Interviewer: The starting design is a nanobody against a DUF3833 family protein from Sphingomonas.

Target: MRLAPAALGALVLAATPAAAAFNPVEFFRGRTHGEGTLKIIFQSTKTMSVDSEGSTEKDGTLLLKQVIHEPSKPPRVRYWRMRQTGSHSFAGTLTDAAGPVRVDVNGDEVRIRYTATNNLDFDQLLTPQGPDRVHNVMKIKRFGFTVAHYDEFIRKLD

Nanobody: EVQLVESGGRLVRTGGSLRLSCAASGFTLGNYLIGWFRQAPGKEREVVAAIIVSDGSTTHASFVKGRFTISRDNAKNTVYLQMNSLKPEDTAVYYCAAEDLVEFDIGETNLYWGQGTQVTVSS

Numbering runs sequentially along each chain. How does the binder sit?

Designer: Its CDR3 lies across the target's nonpolar Leu38, Ile40, Leu120 and Val147, with backbone hydrogen bonds to target Gln43 and Asn118. Binder Leu33, Phe37, Ala50 and Ile52 gather around the target's Phe143 and Phe145. These structures, like every gain, loss or tie discussed here, are computational estimates rather than measurements.

Interviewer: Take N31G with E99I. Binder Asn31 grazes target Phe42, and Glu99 forms a salt bridge with target Arg142. Does the pair improve or spoil binding?

Designer: It is predicted to spoil it. Ile99 touches target Arg142 and Phe143 but cannot pair charges. The lost bridge is a likely cause, though the edits aren't separated.

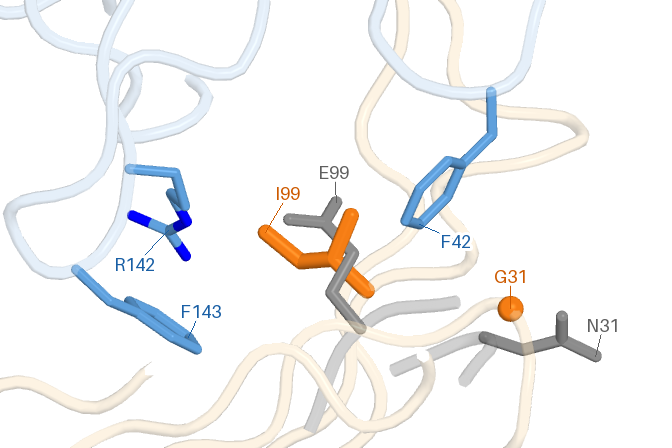
E99I and N31G by target Phe42, Arg142 and Phe143, with old side chains gray, new ones orange and target residues blue. Dashes in these pictures mark polar contacts in a single prediction; the discussion ignores those that don't recur across predictions.

Interviewer: Binder Thr58 only brushes target Phe145. Does T58M bind more tightly than the start?

Designer: No, about as tightly in the prediction. Methionine makes equally little contact, so threonine stays.

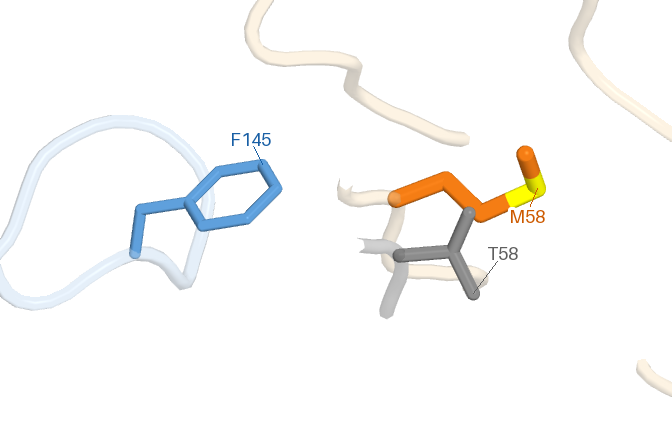
T58M beside target Phe145.

Interviewer: Binder Gly107 has a faint contact with target Asn118. Is G107F an improvement?

Designer: Yes, a predicted improvement, and it becomes the best design so far. Phe107 reaches target Met48, Ile68 and Arg76, while binder Glu108 gains a salt bridge to that arginine. The side chain probably covers surface that glycine leaves bare.

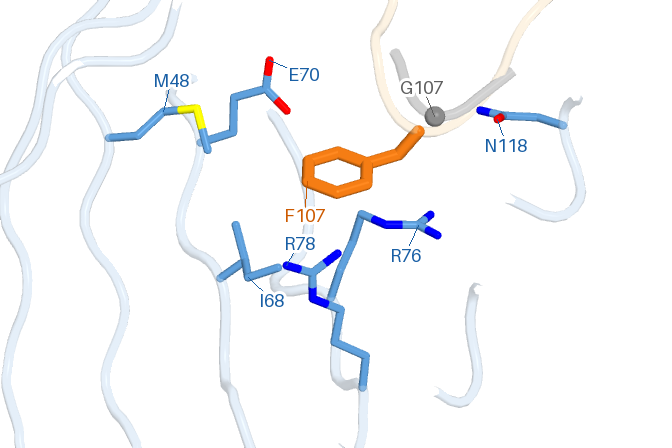
G107F among target Met48, Ile68, Arg76 and Asn118.

Interviewer: Binder Asp105 pairs with target Lys73 but lies near the negative target Glu70. Does D105N help or hurt?

Designer: It seems to do neither in the model, so aspartate stays. Asparagine only skims both residues; losing an attraction and a repulsion together may cancel out.

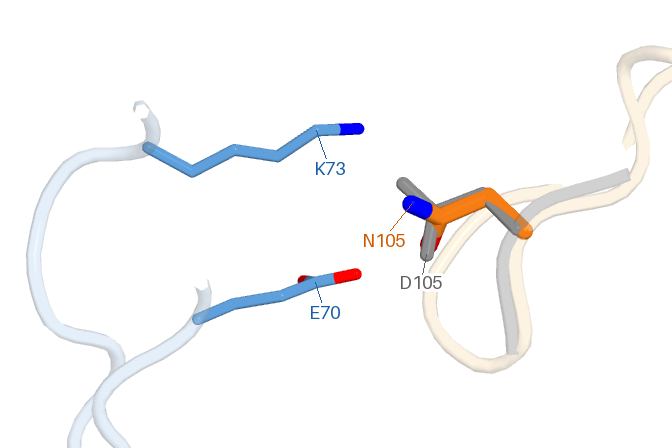
D105N near target Glu70 and Lys73.

Interviewer: Binder Leu33 rests against target Arg142, Phe143 and Phe145. Does the L33N mutant bind more tightly?

Designer: No, predicted binding is far weaker. Asn33 still meets both rings but loses the arginine. A polar amide is probably costly to bury against aromatic side chains, since it gives up water without finding good hydrogen-bond partners.

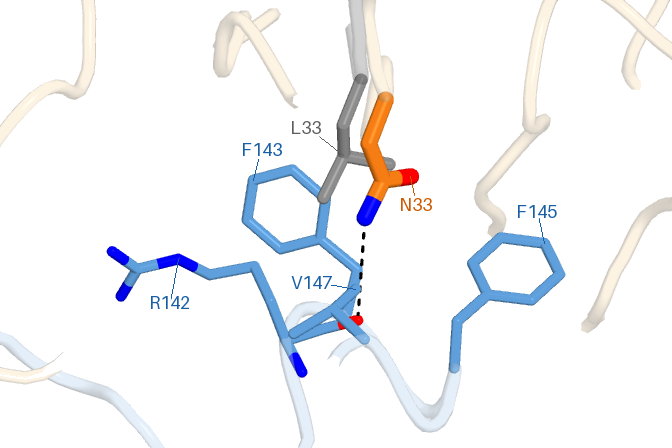
L33N with target Arg142, Phe143 and Phe145.

Interviewer: Binder Ser57 scarcely reaches target Phe145. Does S57M improve on the best design so far?

Designer: No, it's computed to be on par and isn't kept. Met57 lies against that ring, but binder Val47 loses target Phe143, perhaps offsetting the gain.

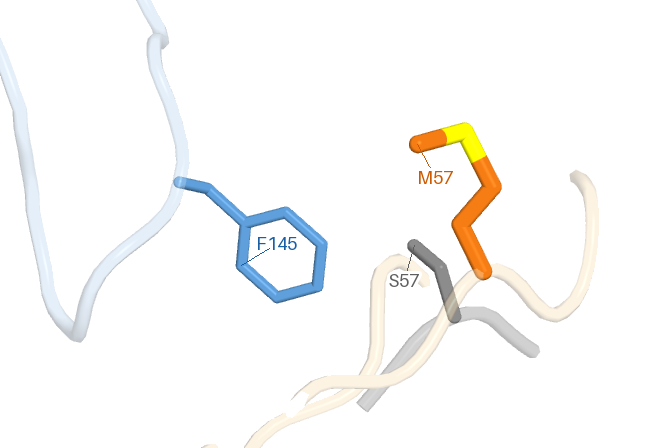
S57M beside target Phe145.

Interviewer: E99W and D105A replace the binder's salt-bridge partners for target Arg142 and Lys73. Does that improve or spoil binding?

Designer: It is expected to spoil it badly. Trp99 and Ala105 touch those same residues without complementing their charges, and binder Glu108 switches from target Arg76 to Lys73. Since removing the charge at 105 alone is tolerated, I suspect the tryptophan, but this pair cannot prove it.

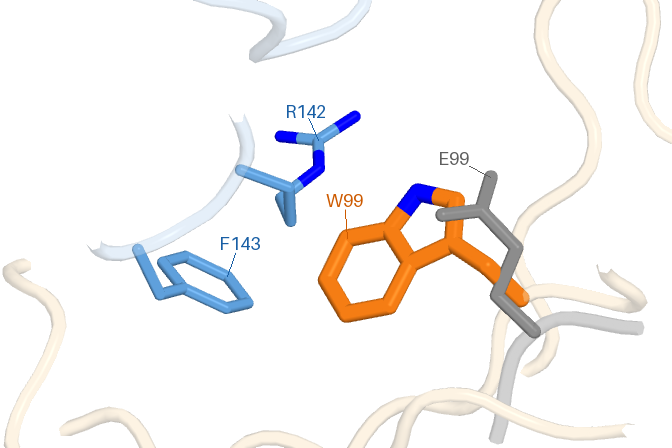
E99W by target Arg142 and Phe143.

Interviewer: Consider T58N with I106V. Binder Thr58 grazes target Phe145, and Ile106 contacts target Leu38, Ile40 and Ile140. Is binding tighter?

Designer: No, it is modelled as about equal, and neither edit stays. Asn58 remains peripheral. Val106 trades target Ile40 for Phe122 and keeps its backbone bond to target Asn118, so a smaller nonpolar residue apparently suffices.

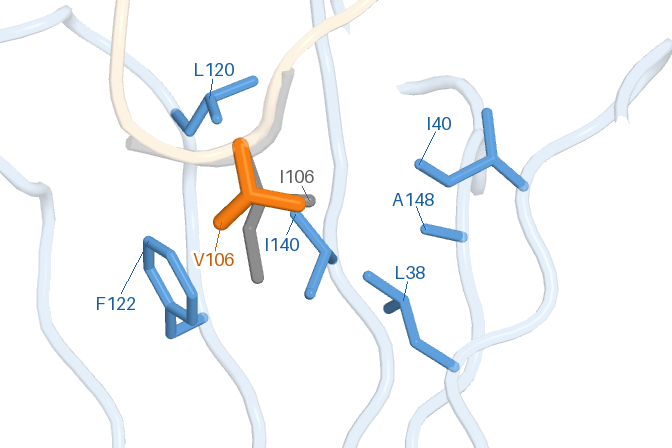
I106V among target Leu38, Ile40, Phe122 and Ile140.

Interviewer: Binder Phe107 covers target Met48, Ile68 and Arg76, while Leu111 meets target Arg142 and Phe143. Is F107V with L111V an improvement?

Designer: Yes, the prediction improves, and both carry forward. Val107 keeps target Arg76 and adds a backbone hydrogen bond to target Asn118. Val111 retains target Phe143, which binder Ala97 now touches too. Several contacts disappear, including binder Glu108's bridge, so backbone fit may matter more than bulk. Neither edit can take sole credit.

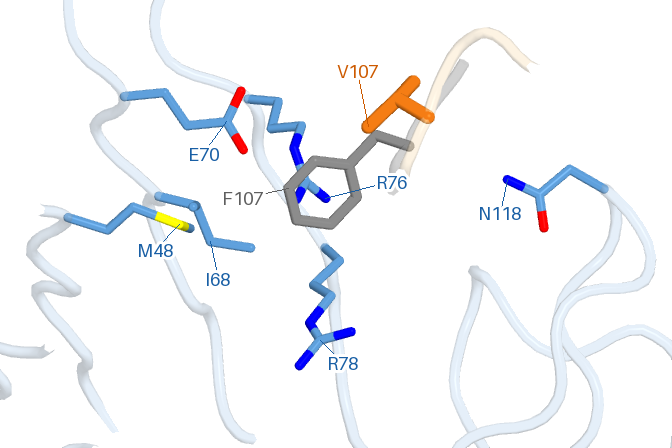
F107V with target Met48, Ile68, Arg76 and Asn118.

Interviewer: In that design, binder Ser57 brushes target Phe145 and Ile106 leans on target Leu38. Does S57F with I106V help or hurt?

Designer: Neither, by the prediction, so both are set aside. Phe57 meets the target's ring, and Val106 exchanges target Leu38 for Ile140. Again, extra contact at 57 brings no evident benefit.

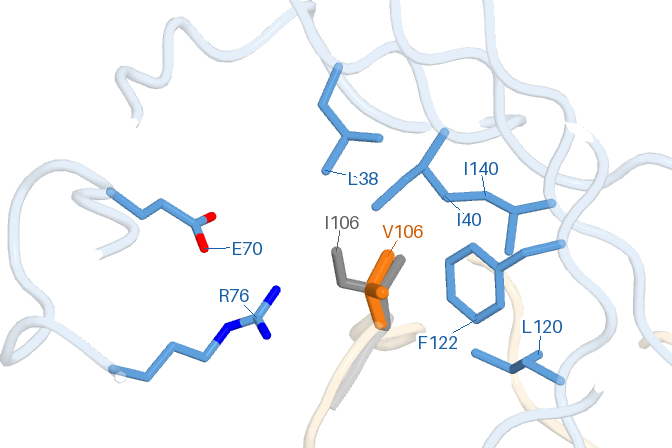
I106V near target Leu38, Ile40 and Ile140.

Interviewer: Binder Ala50 sits against target Phe143 and Phe145, and Asp105 pairs with target Lys73. Does A50W with D105Q bind more tightly?

Designer: No, far less tightly in the model. Trp50 touches both rings and Gln105 hydrogen-bonds to the lysine, but binder Ala97, Leu101 and Thr109 each lose a contact. Tryptophan may crowd a space suited to alanine, although glutamine could contribute.

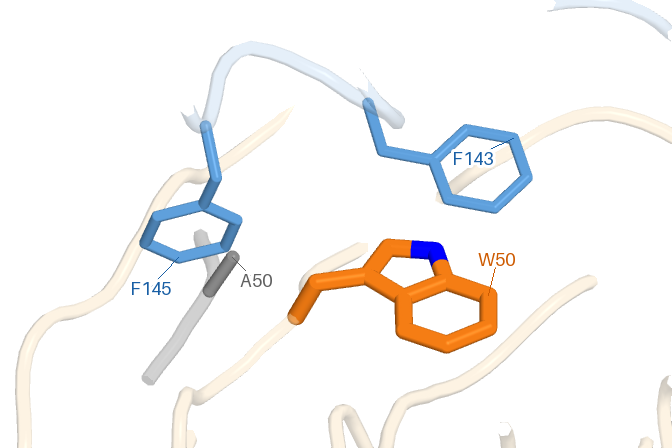
A50W by target Phe143 and Phe145.

Interviewer: Binder Glu103 skims target Gln43. Thr109 contacts target Asn118 and Leu120 and hydrogen-bonds to target Arg142. Is E103L with T109S an improvement?

Designer: No, it's predicted to be level, and neither is kept. Leu103 stays marginal, while Ser109 gives up the hydrogen bond and most of the packing. The contacts don't explain why that costs so little.

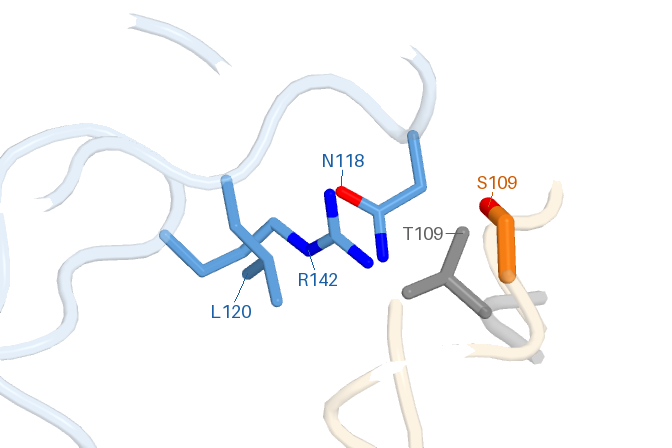
T109S near target Asn118, Leu120 and Arg142.

Interviewer: Binder Val102 touches target Phe42, and Phe104 lies on target Ile40, Leu120 and Val147. Does V102R with F104L improve or spoil binding?

Designer: The model suggests neither, so the design stays unchanged. Arg102 still meets target Phe42, and Leu104 keeps target Ile40 and Val147. Both retain their backbone bonds to target Gln43, which may explain the tolerance.

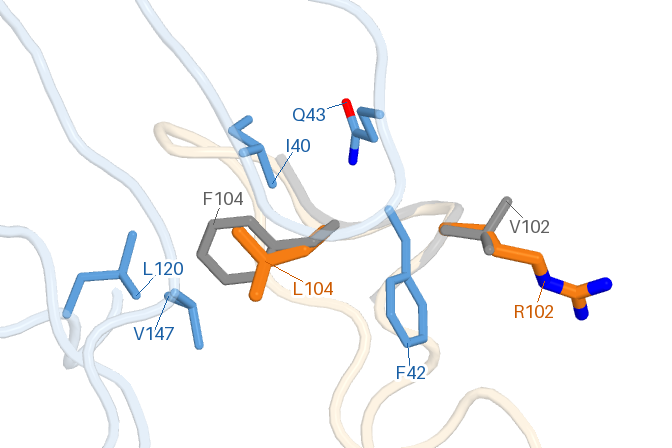
F104L and V102R with target Ile40, Phe42, Gln43, Leu120 and Val147.

Interviewer: Binder Leu101 contacts target Ile41, Phe42 and Val147, and Ile106 contacts target Leu38. Both also make backbone bonds. Does L101T with I106T bind more tightly?

Designer: No, computed binding is much weaker. The pose shifts, both threonines lose that packing and bonding, and binder Phe104 loses its bond to target Gln43. Nonpolar side chains at one or both positions probably hold CDR3 where its backbone can pair with the target.

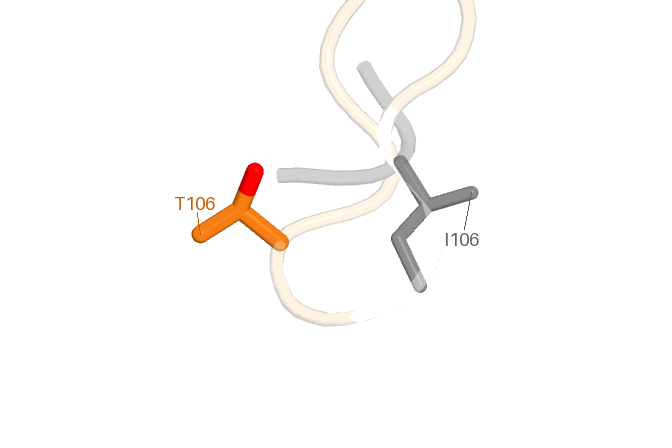
I106T, with the old binder laid onto the new pose and no target residue near enough to draw.

Interviewer: Back to binder Ser57, at the fringe of target Phe145. Is S57T an improvement?

Designer: No, it's a predicted tie, and serine stays. Threonine makes fuller contact with the ring but, like methionine and phenylalanine, apparently adds little.

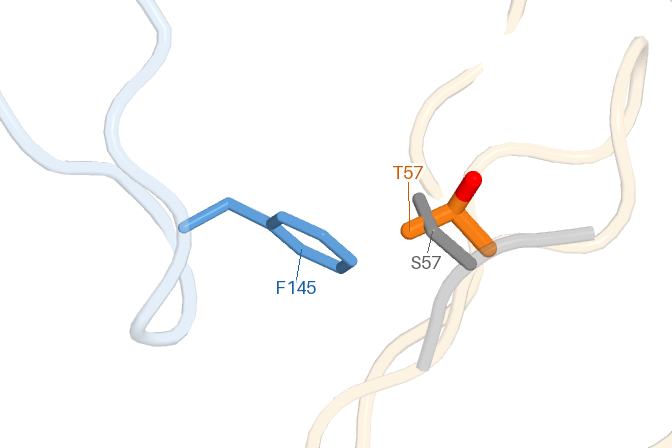
S57T beside target Phe145.

Interviewer: Binder Gly35 hardly reaches target Phe143, while Thr109 touches target Asn118, Leu120 and Arg142. Does G35E with T109L help or hurt?

Designer: It is predicted to help, making this the best design so far. Glu35 settles against target Phe143, and Leu109 keeps target Asn118 and Leu120 while releasing the arginine. Binder Thr59 regains a hydrogen bond to the backbone of target Phe143, though some nearby packing is lost. Filling the space beside glycine or matching leucine to leucine could be responsible; the pair leaves that open.

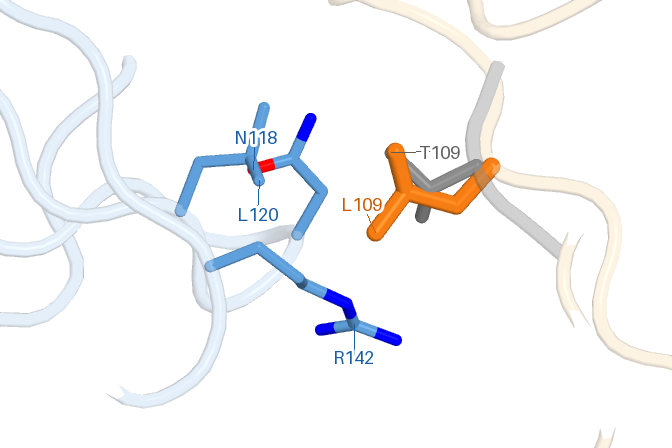
T109L near target Asn118, Leu120 and Arg142.

Interviewer: Binder Glu99 still forms its salt bridge with target Arg142. Does the E99R mutant bind more tightly?

Designer: No, it is expected to bind far less tightly. Arg99 puts two positive charges together. Binder Glu35 takes over the bridge, but it and binder Phe37 lose target Phe143. Charge pairing at 99 probably matters, since every mutant replacing that glutamate fares worse.

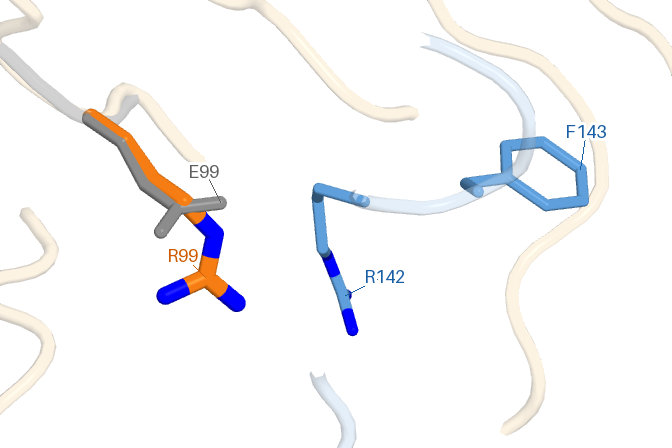
E99R by target Arg142 and Phe143.

Interviewer: Which design comes out best overall?

Designer: The one carrying G35E, G107V, T109L and L111V relative to the start. Its predicted binding is far better, and its interface is modelled with confidence.

Its sequence is: EVQLVESGGRLVRTGGSLRLSCAASGFTLGNYLIEWFRQAPGKEREVVAAIIVSDGSTTHASFVKGRFTISRDNAKNTVYLQMNSLKPEDTAVYYCAAEDLVEFDIVELNVYWGQGTQVTVSS

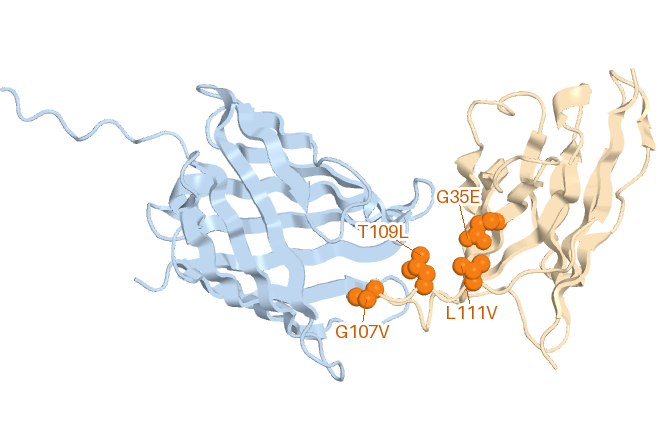
The whole final complex, with the target pale blue, the binder pale orange and side chains that differ from the start as orange spheres.

Interviewer: What does this target want from a binder?

Designer: The predictions favor glutamate at binder position 99, facing target Arg142, and a close fit around target Phe143 and Phe145 from binder Leu33, Phe37 and Ile52, probably with a small residue at 50. In CDR3 they favor nonpolar side chains at 101, 104 and 106, with some latitude in size at the latter two, supporting backbone bonds to target Gln43 and Asn118. Binder position 107 does better with a nonpolar side chain than with glycine. Val107 with Val111, and Glu35 with Leu109, are supported as pairs.

They disfavor a polar amide at 33 and a positive charge at 99. Paired edits also warn against nonpolar residues at 99, tryptophan at 50, and threonines at 101 and 106 together. Changes at the binder's peripheral positions 57, 58 and 103 offer little predicted gain.